# Mutating a nanobody against a YciI family protein

Target, a YciI family protein from Burkholderiaceae: MHHVVHCLDHPNVGDRRQASQNDHRAHLQGAPGKLLVAGPLVQGEDQAVIGSFFLYEDATAEQVESFLRNDPLNKAGVWKSVEVRELVKRIDNR

Starting nanobody: QVQLQESGGGLVQAGGSLRLSCAASGINIDYNNVAWYRQTPGKQRERIAIILITGRANYVDSVKGRFTISRDDAKNTMYLQMNSLIPEDTAVYYCNLRMEYPDGSRDFWGRGTQVTVSS

Here is the predicted structure of the unmutated complex.
């Protein structure tokens, strides 16, 4: 089973995001199941950071949601929205 | 505390090559846009190469084809490979890290390293 996580940032959180980034990376090492993809979402020609994206394999929605609640970025109030959706993976050309 | 430290500058003959390094601490380069600038006396600092958070690189025309920007995210270090150097490349070279957000940006700068190209 796969879960997609789509997070969008609050305005004016750049300094908070930067300050929490090392703790966030350390947190991700304890991800439930297998964290296949993780990275920031960007927008515009300057590629400004607007959010975060994750793809989990072999973890339940409850495990993923609990893990996100404890993410240092979330605890620091970086994310305005956090959406978790189950994905049926049909193509994977990684 | 964020620090950027350049190395690899020096004196080189025209036609030669140099590789500049910029080691970052207190900040992660793979989450930010990183660039090389250069400055000659009496002129404003000029961005000559940038590598965006996506990994896409852009160059000014005067260095395109001769210079290559790259990064090693595991070492938290970016590089500028400079080939076919000409005397006009003589400058102080600065590494730059820029945090880009929709509501603002923040720059961090290295101290600079001198590159001198003799004819």
């Amino acid at each position: 089973m796969h879960h997609v996580v789509h997070c969008l940032d609050h305005p004016n959180v750049g300094d908070r995001r930067q300050a929490s980034q090392n703790d966030h990376r350390a947190h991700l090492q304890g991800a439930p199941g297998k964290l296949l993809v993780a990275g920031p979402l960007v927008q515009g020609e300057d590629q400004a950071v607007i959010g975060s994206f994750f793809l989990y394999e072999d973890a339940t929605a409850e495990q993923v949601e609990s893990f996100l609640r404890n993410d240092p970025l979330n605890k620091a109030g970086v994310w305005k929205s956090v959406e978790v959706r189950e994905l049926v993976k049909r193509i994977d050309n990684r | 505390q964020v620090q950027l430290q350049e190395s690899g500058g020096g004196l080189v003959q025209a036609g030669g090559s140099l590789r500049l390094s910029c080691a970052a601490s207190g900040i992660n380069i793979d989450y930010n846009n990183v660039a090389w600038y250069r400055q000659t006396p009496g002129k404003q600092r000029e961005r000559i190469a940038i590598i965006l958070i996506t990994g896409r690189a852009n160059y000014v025309d005067s260095v395109k084809g001769r210079f290559t920007i790259s990064r090693d995210d595991a070492k938290n270090t970016m590089y500028l490979q400079m080939n076919s150097l000409i005397p006009e490349d003589t400058a102080v070279y600065y590494c730059n890290l820029r945090m880009e957000y929709p509501d603002g940006s923040r720059d961090f700068w290295g101290r600079g390293t001198q590159v001198t190209v003799s004819s």

The target site comprised a helical stretch from Gly14 to Arg25, the segment from Asp9 to Asn12, and strands and a loop between Pro40 and Ile50. The nanobody's CDR1 lay mainly against the helical stretch, CDR2 met target Val42 and Gln47, and CDR3 ran alongside target Val49 toward Asn12. Numbering is sequential along each chain and follows no antibody scheme.

All structures and binding effects here were computed, not measured. Each mutant was made from the template, the best nanobody up to that point.

## 1. Positions 28 and 99

Aspartate went in place of Asn28, which hydrogen-bonded to target Asn22 and touched Arg25, and lysine in place of Met99, which rested on target Gln18. With both in place, the binder was predicted to underperform the template.

No reliable pose emerged, so contacts could not explain the loss.

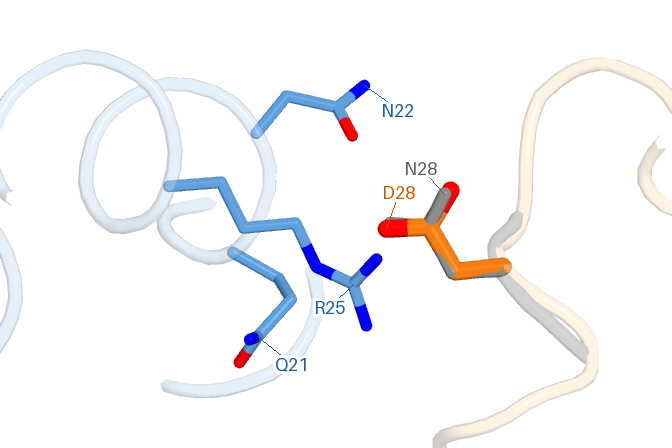
Aspartate in place of Asn28, overlaid on the template's pose near target Gln21, Asn22 and Arg25 (old side chain gray, new orange, target blue). Dashes in these pictures mark polar contacts in a single prediction; a bond that most other predictions lack is treated as absent in the text.

## 2. Positions 102 and 103

This mutant had asparagine in place of Pro102, which touched target Ile50, and glycine in place of Asp103, which hydrogen-bonded to the target's Asn12 backbone. The predicted result was an improvement in binding, and it became the template.

Asn102 touched target Pro11, hydrogen-bonded to the Asp9 backbone and paired its own backbone with Asn12 and Val49. Gly103 made little contact, and binder Tyr101 shifted toward target Asn12. Proline lacks a backbone NH, so replacing it plausibly allowed fuller pairing, perhaps helped by glycine's flexibility.

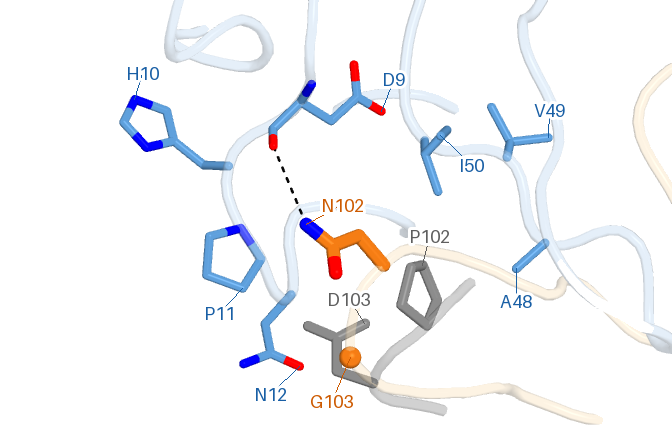
Asparagine and glycine in place of Pro102 and Asp103, near target Asp9, Pro11, Asn12 and Val49.

## 3. Positions 30 and 102

Glutamate went in place of Asp30, salt-bridged to target Arg25, and isoleucine in place of Asn102, which met target Asp9, Pro11, Asn12 and Val49. Predicted affinity improved, and both mutations were carried forward.

Glu30 kept the salt bridge. Ile102 retained the backbone bond to target Asn12 and nestled against Asp9, Pro11 and Ile50. Nonpolar packing or glutamate's longer reach could have supplied the gain.

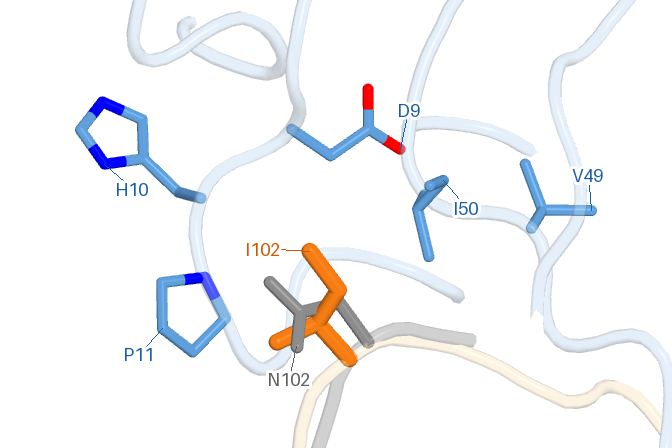
Isoleucine in place of Asn102, near target Asp9, Pro11 and Ile50.

## 4. Positions 100 and 102

Alanine went in place of Glu100, which touched target Asp46 and Ala48, and proline in place of Ile102, which touched target Asp9, Pro11 and Ile50. Recognition was expected to deteriorate, so the template stayed.

Ala100 removed a negative charge beside target Asp46, but Pro102 lost the target's Asp9 and Pro11. The lost packing probably outweighed any electrostatic relief.

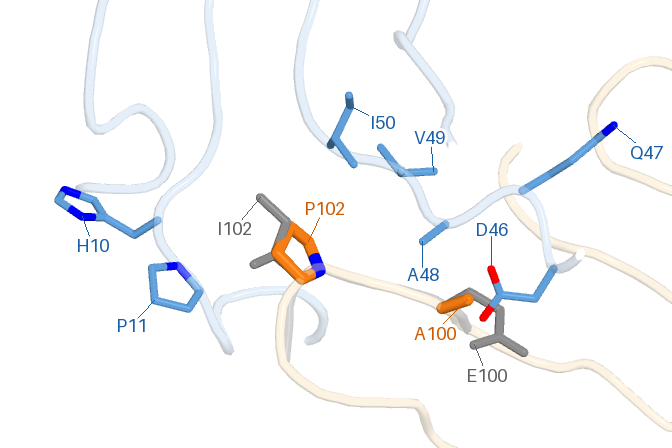
Alanine and proline in place of Glu100 and Ile102, near target Pro11, Asp46, Ala48 and Ile50.

## 5. Positions 52 and 102

Phenylalanine went in place of Leu52, which leaned on target Gln47, and proline again in place of Ile102, beside target Asp9, Pro11 and Ile50. In this mutant, modelled recognition was poorer than in the template.

Phe52 additionally reached target Asp46, but binder Thr54 lost its backbone bond to target Gln47. Pro102 shed the same contacts as before, so either mutation could have been responsible.

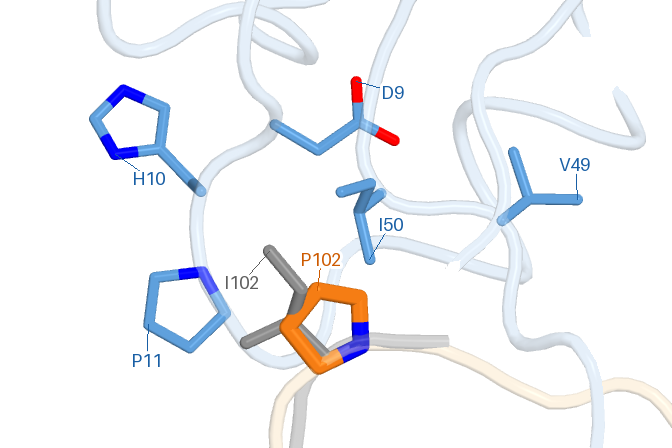
Proline in place of Ile102, near target Asp9, Pro11 and Ile50.

## 6. Positions 52 and 100

Isoleucine went in place of Leu52, against target Gln47, and aspartate in place of Glu100, against target Asp46 and Ala48. With these, the binder was predicted to fall short of the template.

Asp100 left a negative charge near target Asp46. Ile52 still touched target Gln47, but binder Thr54 lost its hydrogen bonds there, suggesting that branching nearer the backbone had disturbed CDR2.

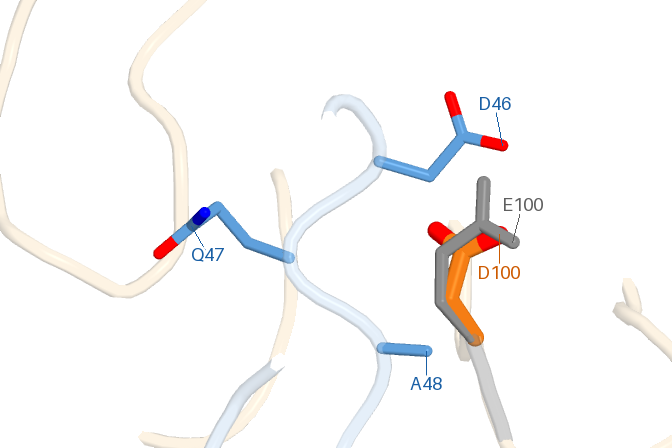
Aspartate in place of Glu100, near target Asp46, Gln47 and Ala48.

## 7. Positions 101 and 102

Serine went in place of Tyr101, which covered target Asn12 and Gly14, and leucine in place of Ile102, against target Asp9, Pro11 and Ile50. The computed result was a loss of binding.

Ser101 only grazed the target, while Leu102 gained a backbone bond to target Val49 but lost Asp9. Removing the broad aromatic ring was a likely cost, though it was not tested alone.

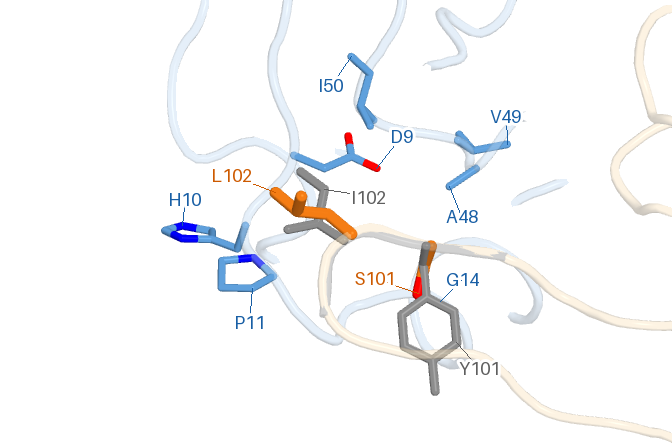
Serine and leucine in place of Tyr101 and Ile102, near target Asp9, Pro11, Gly14 and Val49.

## 8. Positions 26 and 53

This mutant carried asparagine in place of Gly26, which brushed target Gln18, and leucine in place of Ile53, which spanned target Val42 and Gln47. Predicted affinity was reduced.

Asn26 found no lasting partner, and Leu53 kept only target Val42. Isoleucine's shape may have fitted better, or CDR1 may have needed glycine's flexibility.

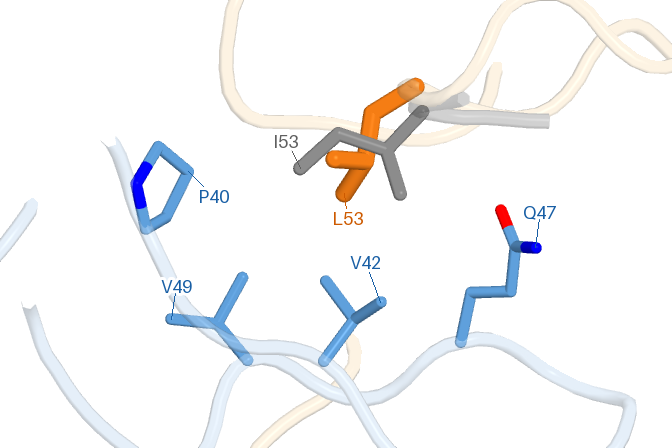
Leucine in place of Ile53, near target Val42 and Gln47.

## 9. Positions 54 and 100

Serine went in place of Thr54, hydrogen-bonded to target Gln47, and alanine in place of Glu100, against target Asp46 and Ala48. Recognition was expected to improve, and this mutant became the template.

Ser54 kept the hydrogen bonds, and binder Ile53 added a backbone bond to target Gln47. Ala100 preserved backbone pairing with target Val49, while binder Arg98 gained a salt bridge to target Asp46. Removing the acid plausibly exchanged repulsion for attraction, this time with Ile102 intact, although serine may also have contributed.

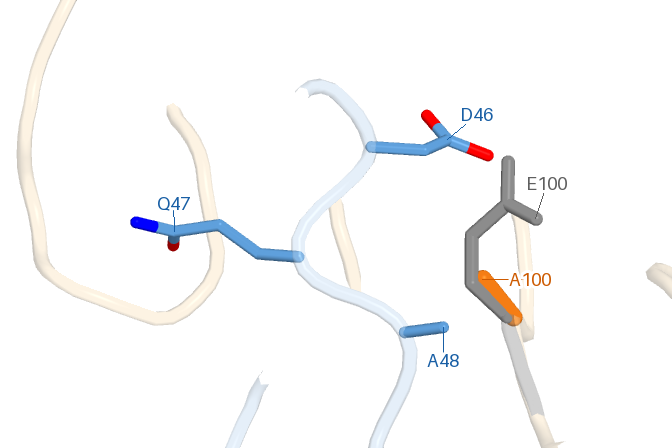
Alanine in place of Glu100, near target Asp46, Gln47 and Ala48.

## 10. Positions 52 and 54

Phenylalanine went in place of Leu52 and lysine in place of Ser54, both partners of target Gln47. Modelled recognition was poorer than the template's.

Phe52 again reached target Asp46. Lys54 lay against target Val42 and Gln47 without serine's side-chain hydrogen bond, and binder Ile53 lost its backbone bond. The added bulk seemed to trade polar bonds for less useful packing.

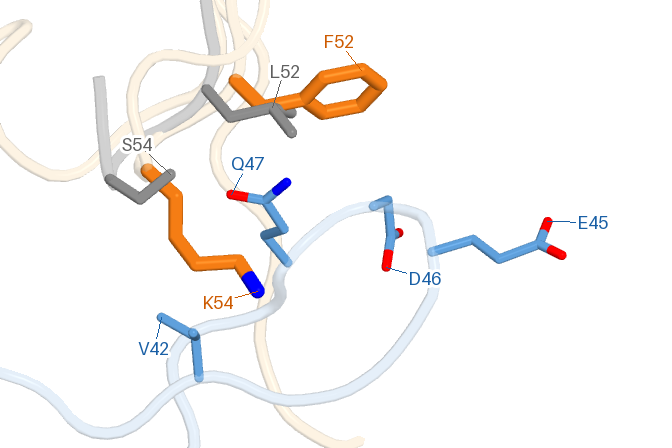
Phenylalanine and lysine in place of Leu52 and Ser54, near target Val42, Asp46 and Gln47.

## 11. Positions 101 and 102

Phenylalanine went in place of Tyr101, over target Asn12 and Gly14, and asparagine in place of Ile102, against target Asp9, Pro11 and Ile50. With both, the binder was predicted to roughly match the template, which was retained.

Phe101 made the same contacts, suggesting that the hydroxyl was dispensable. Asn102 added hydrogen bonds to the target's Asp9 and Val49 backbones, perhaps making up for isoleucine's nonpolar surface.

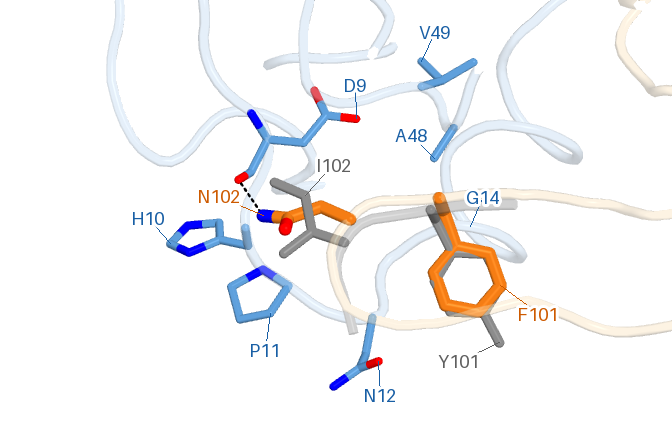
Phenylalanine and asparagine in place of Tyr101 and Ile102, near target Asp9, Asn12, Gly14 and Val49.

## 12. Positions 33 and 54

Serine went in place of Asn33, hydrogen-bonded to the target's Asp46 backbone, and threonine in place of Ser54, bonded to target Gln47. The predicted result was weaker binding.

Thr54 maintained those bonds, whereas Ser33 scarcely reached target Asp46. The shorter side chain at position 33 was the likelier cause.

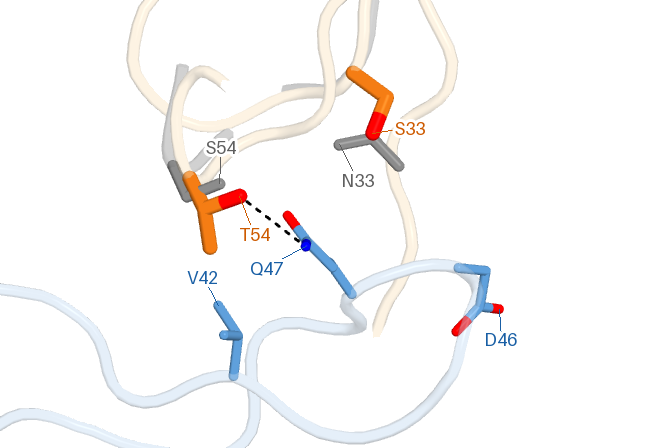
Serine and threonine in place of Asn33 and Ser54, near target Asp46 and Gln47.

## 13. Positions 54 and 98

This mutant had proline in place of Ser54, hydrogen-bonded to target Gln47, and tyrosine in place of Arg98, salt-bridged to target Asp46. Predicted affinity was greatly reduced.

Pro54, with neither hydroxyl nor backbone NH, made no stable contact. Tyr98 touched target Asp46 but offered no positive charge. Losing both polar anchors on one target loop probably explained the large drop.

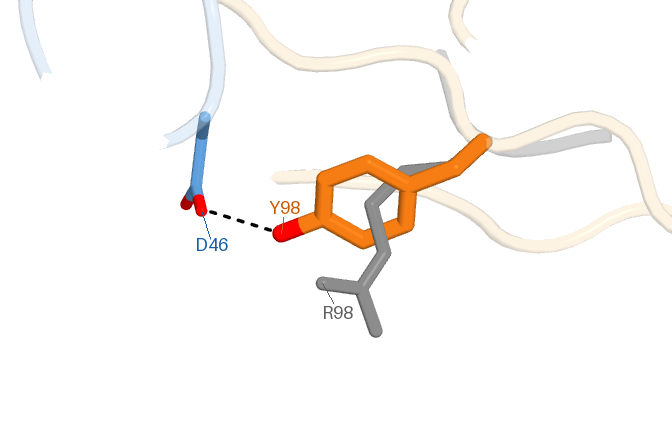
Tyrosine in place of Arg98, near target Asp46.

## 14. Positions 52 and 56

Alanine went in place of Leu52, which rested on target Gln47, and asparagine in place of Arg56, which only skimmed it. Recognition was expected to deteriorate.

Ala52 still touched target Gln47, and Asn56 had no consistent partner. Less buried surface, or less positive charge near an acidic target loop, may have mattered.

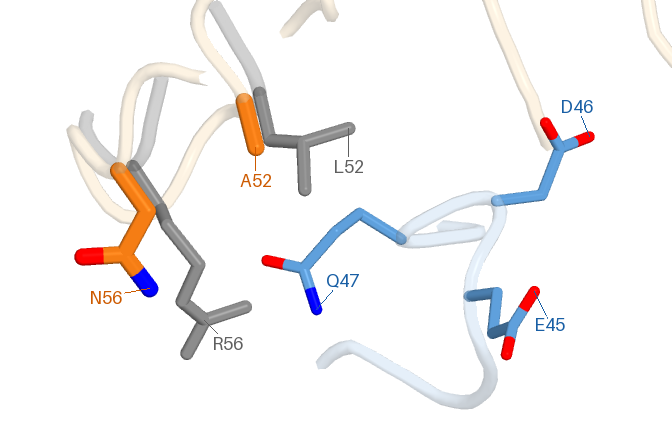
Alanine and asparagine in place of Leu52 and Arg56, near target Glu45, Asp46 and Gln47.

## 15. Positions 52 and 101

Aspartate went in place of Leu52, against target Gln47, and isoleucine in place of Tyr101, against target Asn12 and Gly14. In this mutant, predicted recognition was far poorer than in the template.

The binder could not be placed with confidence. Repulsion from target Asp46 and loss of the flat ring were possible causes, without contacts to support either.

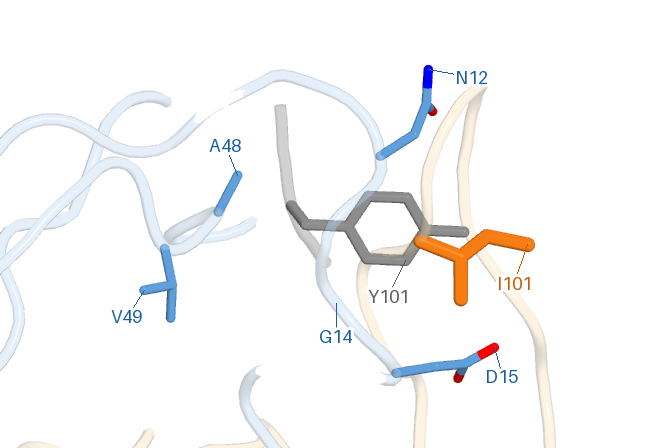
Isoleucine in place of Tyr101, overlaid on the template's pose near target Asn12 and Gly14.

## 16. Positions 28 and 104

Arginine went in place of Asn28, hydrogen-bonded to target Asn22, and tyrosine in place of Gly104, which grazed target Asn12. With these, the binder was predicted to underperform the template.

Arg28 lost the hydrogen bond. Tyr104 touched target Gly14 and bonded to Asp15, but binder Tyr101 left target Asn12 for other partners and binder Met99 left target Gly14. The new ring may have crowded CDR3, compounding the lost bond.

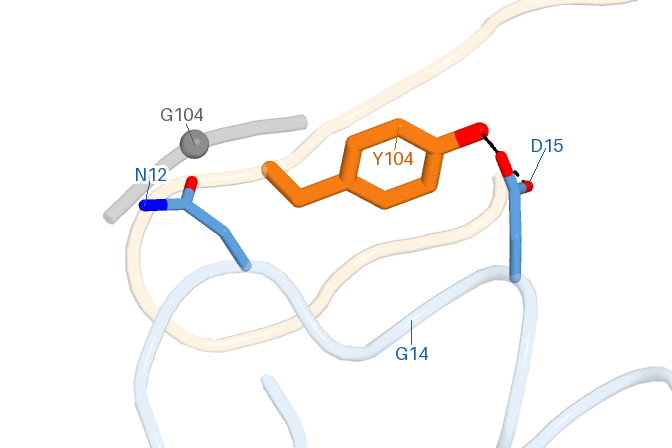
Tyrosine in place of Gly104, near target Asn12, Gly14 and Asp15.

## Final design

The best design was mutant 9: QVQLQESGGGLVQAGGSLRLSCAASGINIEYNNVAWYRQTPGKQRERIAIILISGRANYVDSVKGRFTISRDDAKNTMYLQMNSLIPEDTAVYYCNLRMAYIGGSRDFWGRGTQVTVSS

It carried Glu30, Ser54, Ala100, Ile102 and Gly103, and was predicted to bind far better than the starting nanobody, with a confidently modelled interface.

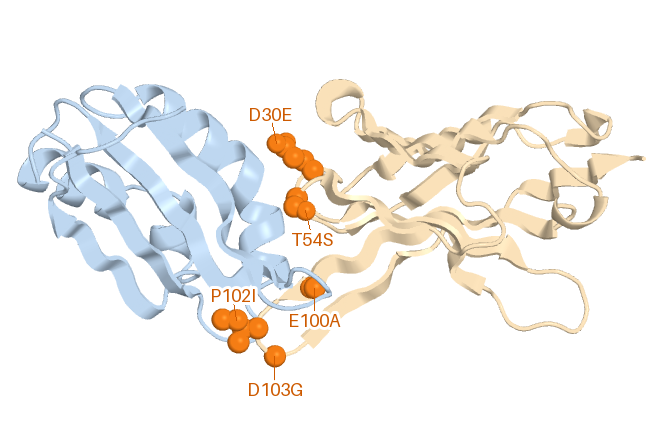
The final complex, with the target pale blue, the binder pale orange and side chains differing from the start as orange spheres.

## What the target favored

Mutations came in pairs, so individual preferences remained inferences. In CDR3, the predictions favored backbone pairing with target Val49 and Asn12, supported by a small uncharged residue at binder position 100, an aromatic ring at 101, isoleucine or asparagine at 102, and glycines at 103 and 104. Binder Glu30, Arg98 and Arg106 supplied opposite charges for target Arg25, Asp46 and Asp15, respectively.

Around target Gln47, they favored aliphatic Leu52 and Ile53 and a small hydroxyl side chain at binder position 54. Binder Asn28 and Asn33 provided amides for target Asn22 and the Asp46 backbone.

The predictions disfavored designs with acids near target Asp46, proline at binder position 54 or 102, a nonaromatic residue at 101, or extra bulk at 52, 54 or 104 that added contacts while displacing existing ones.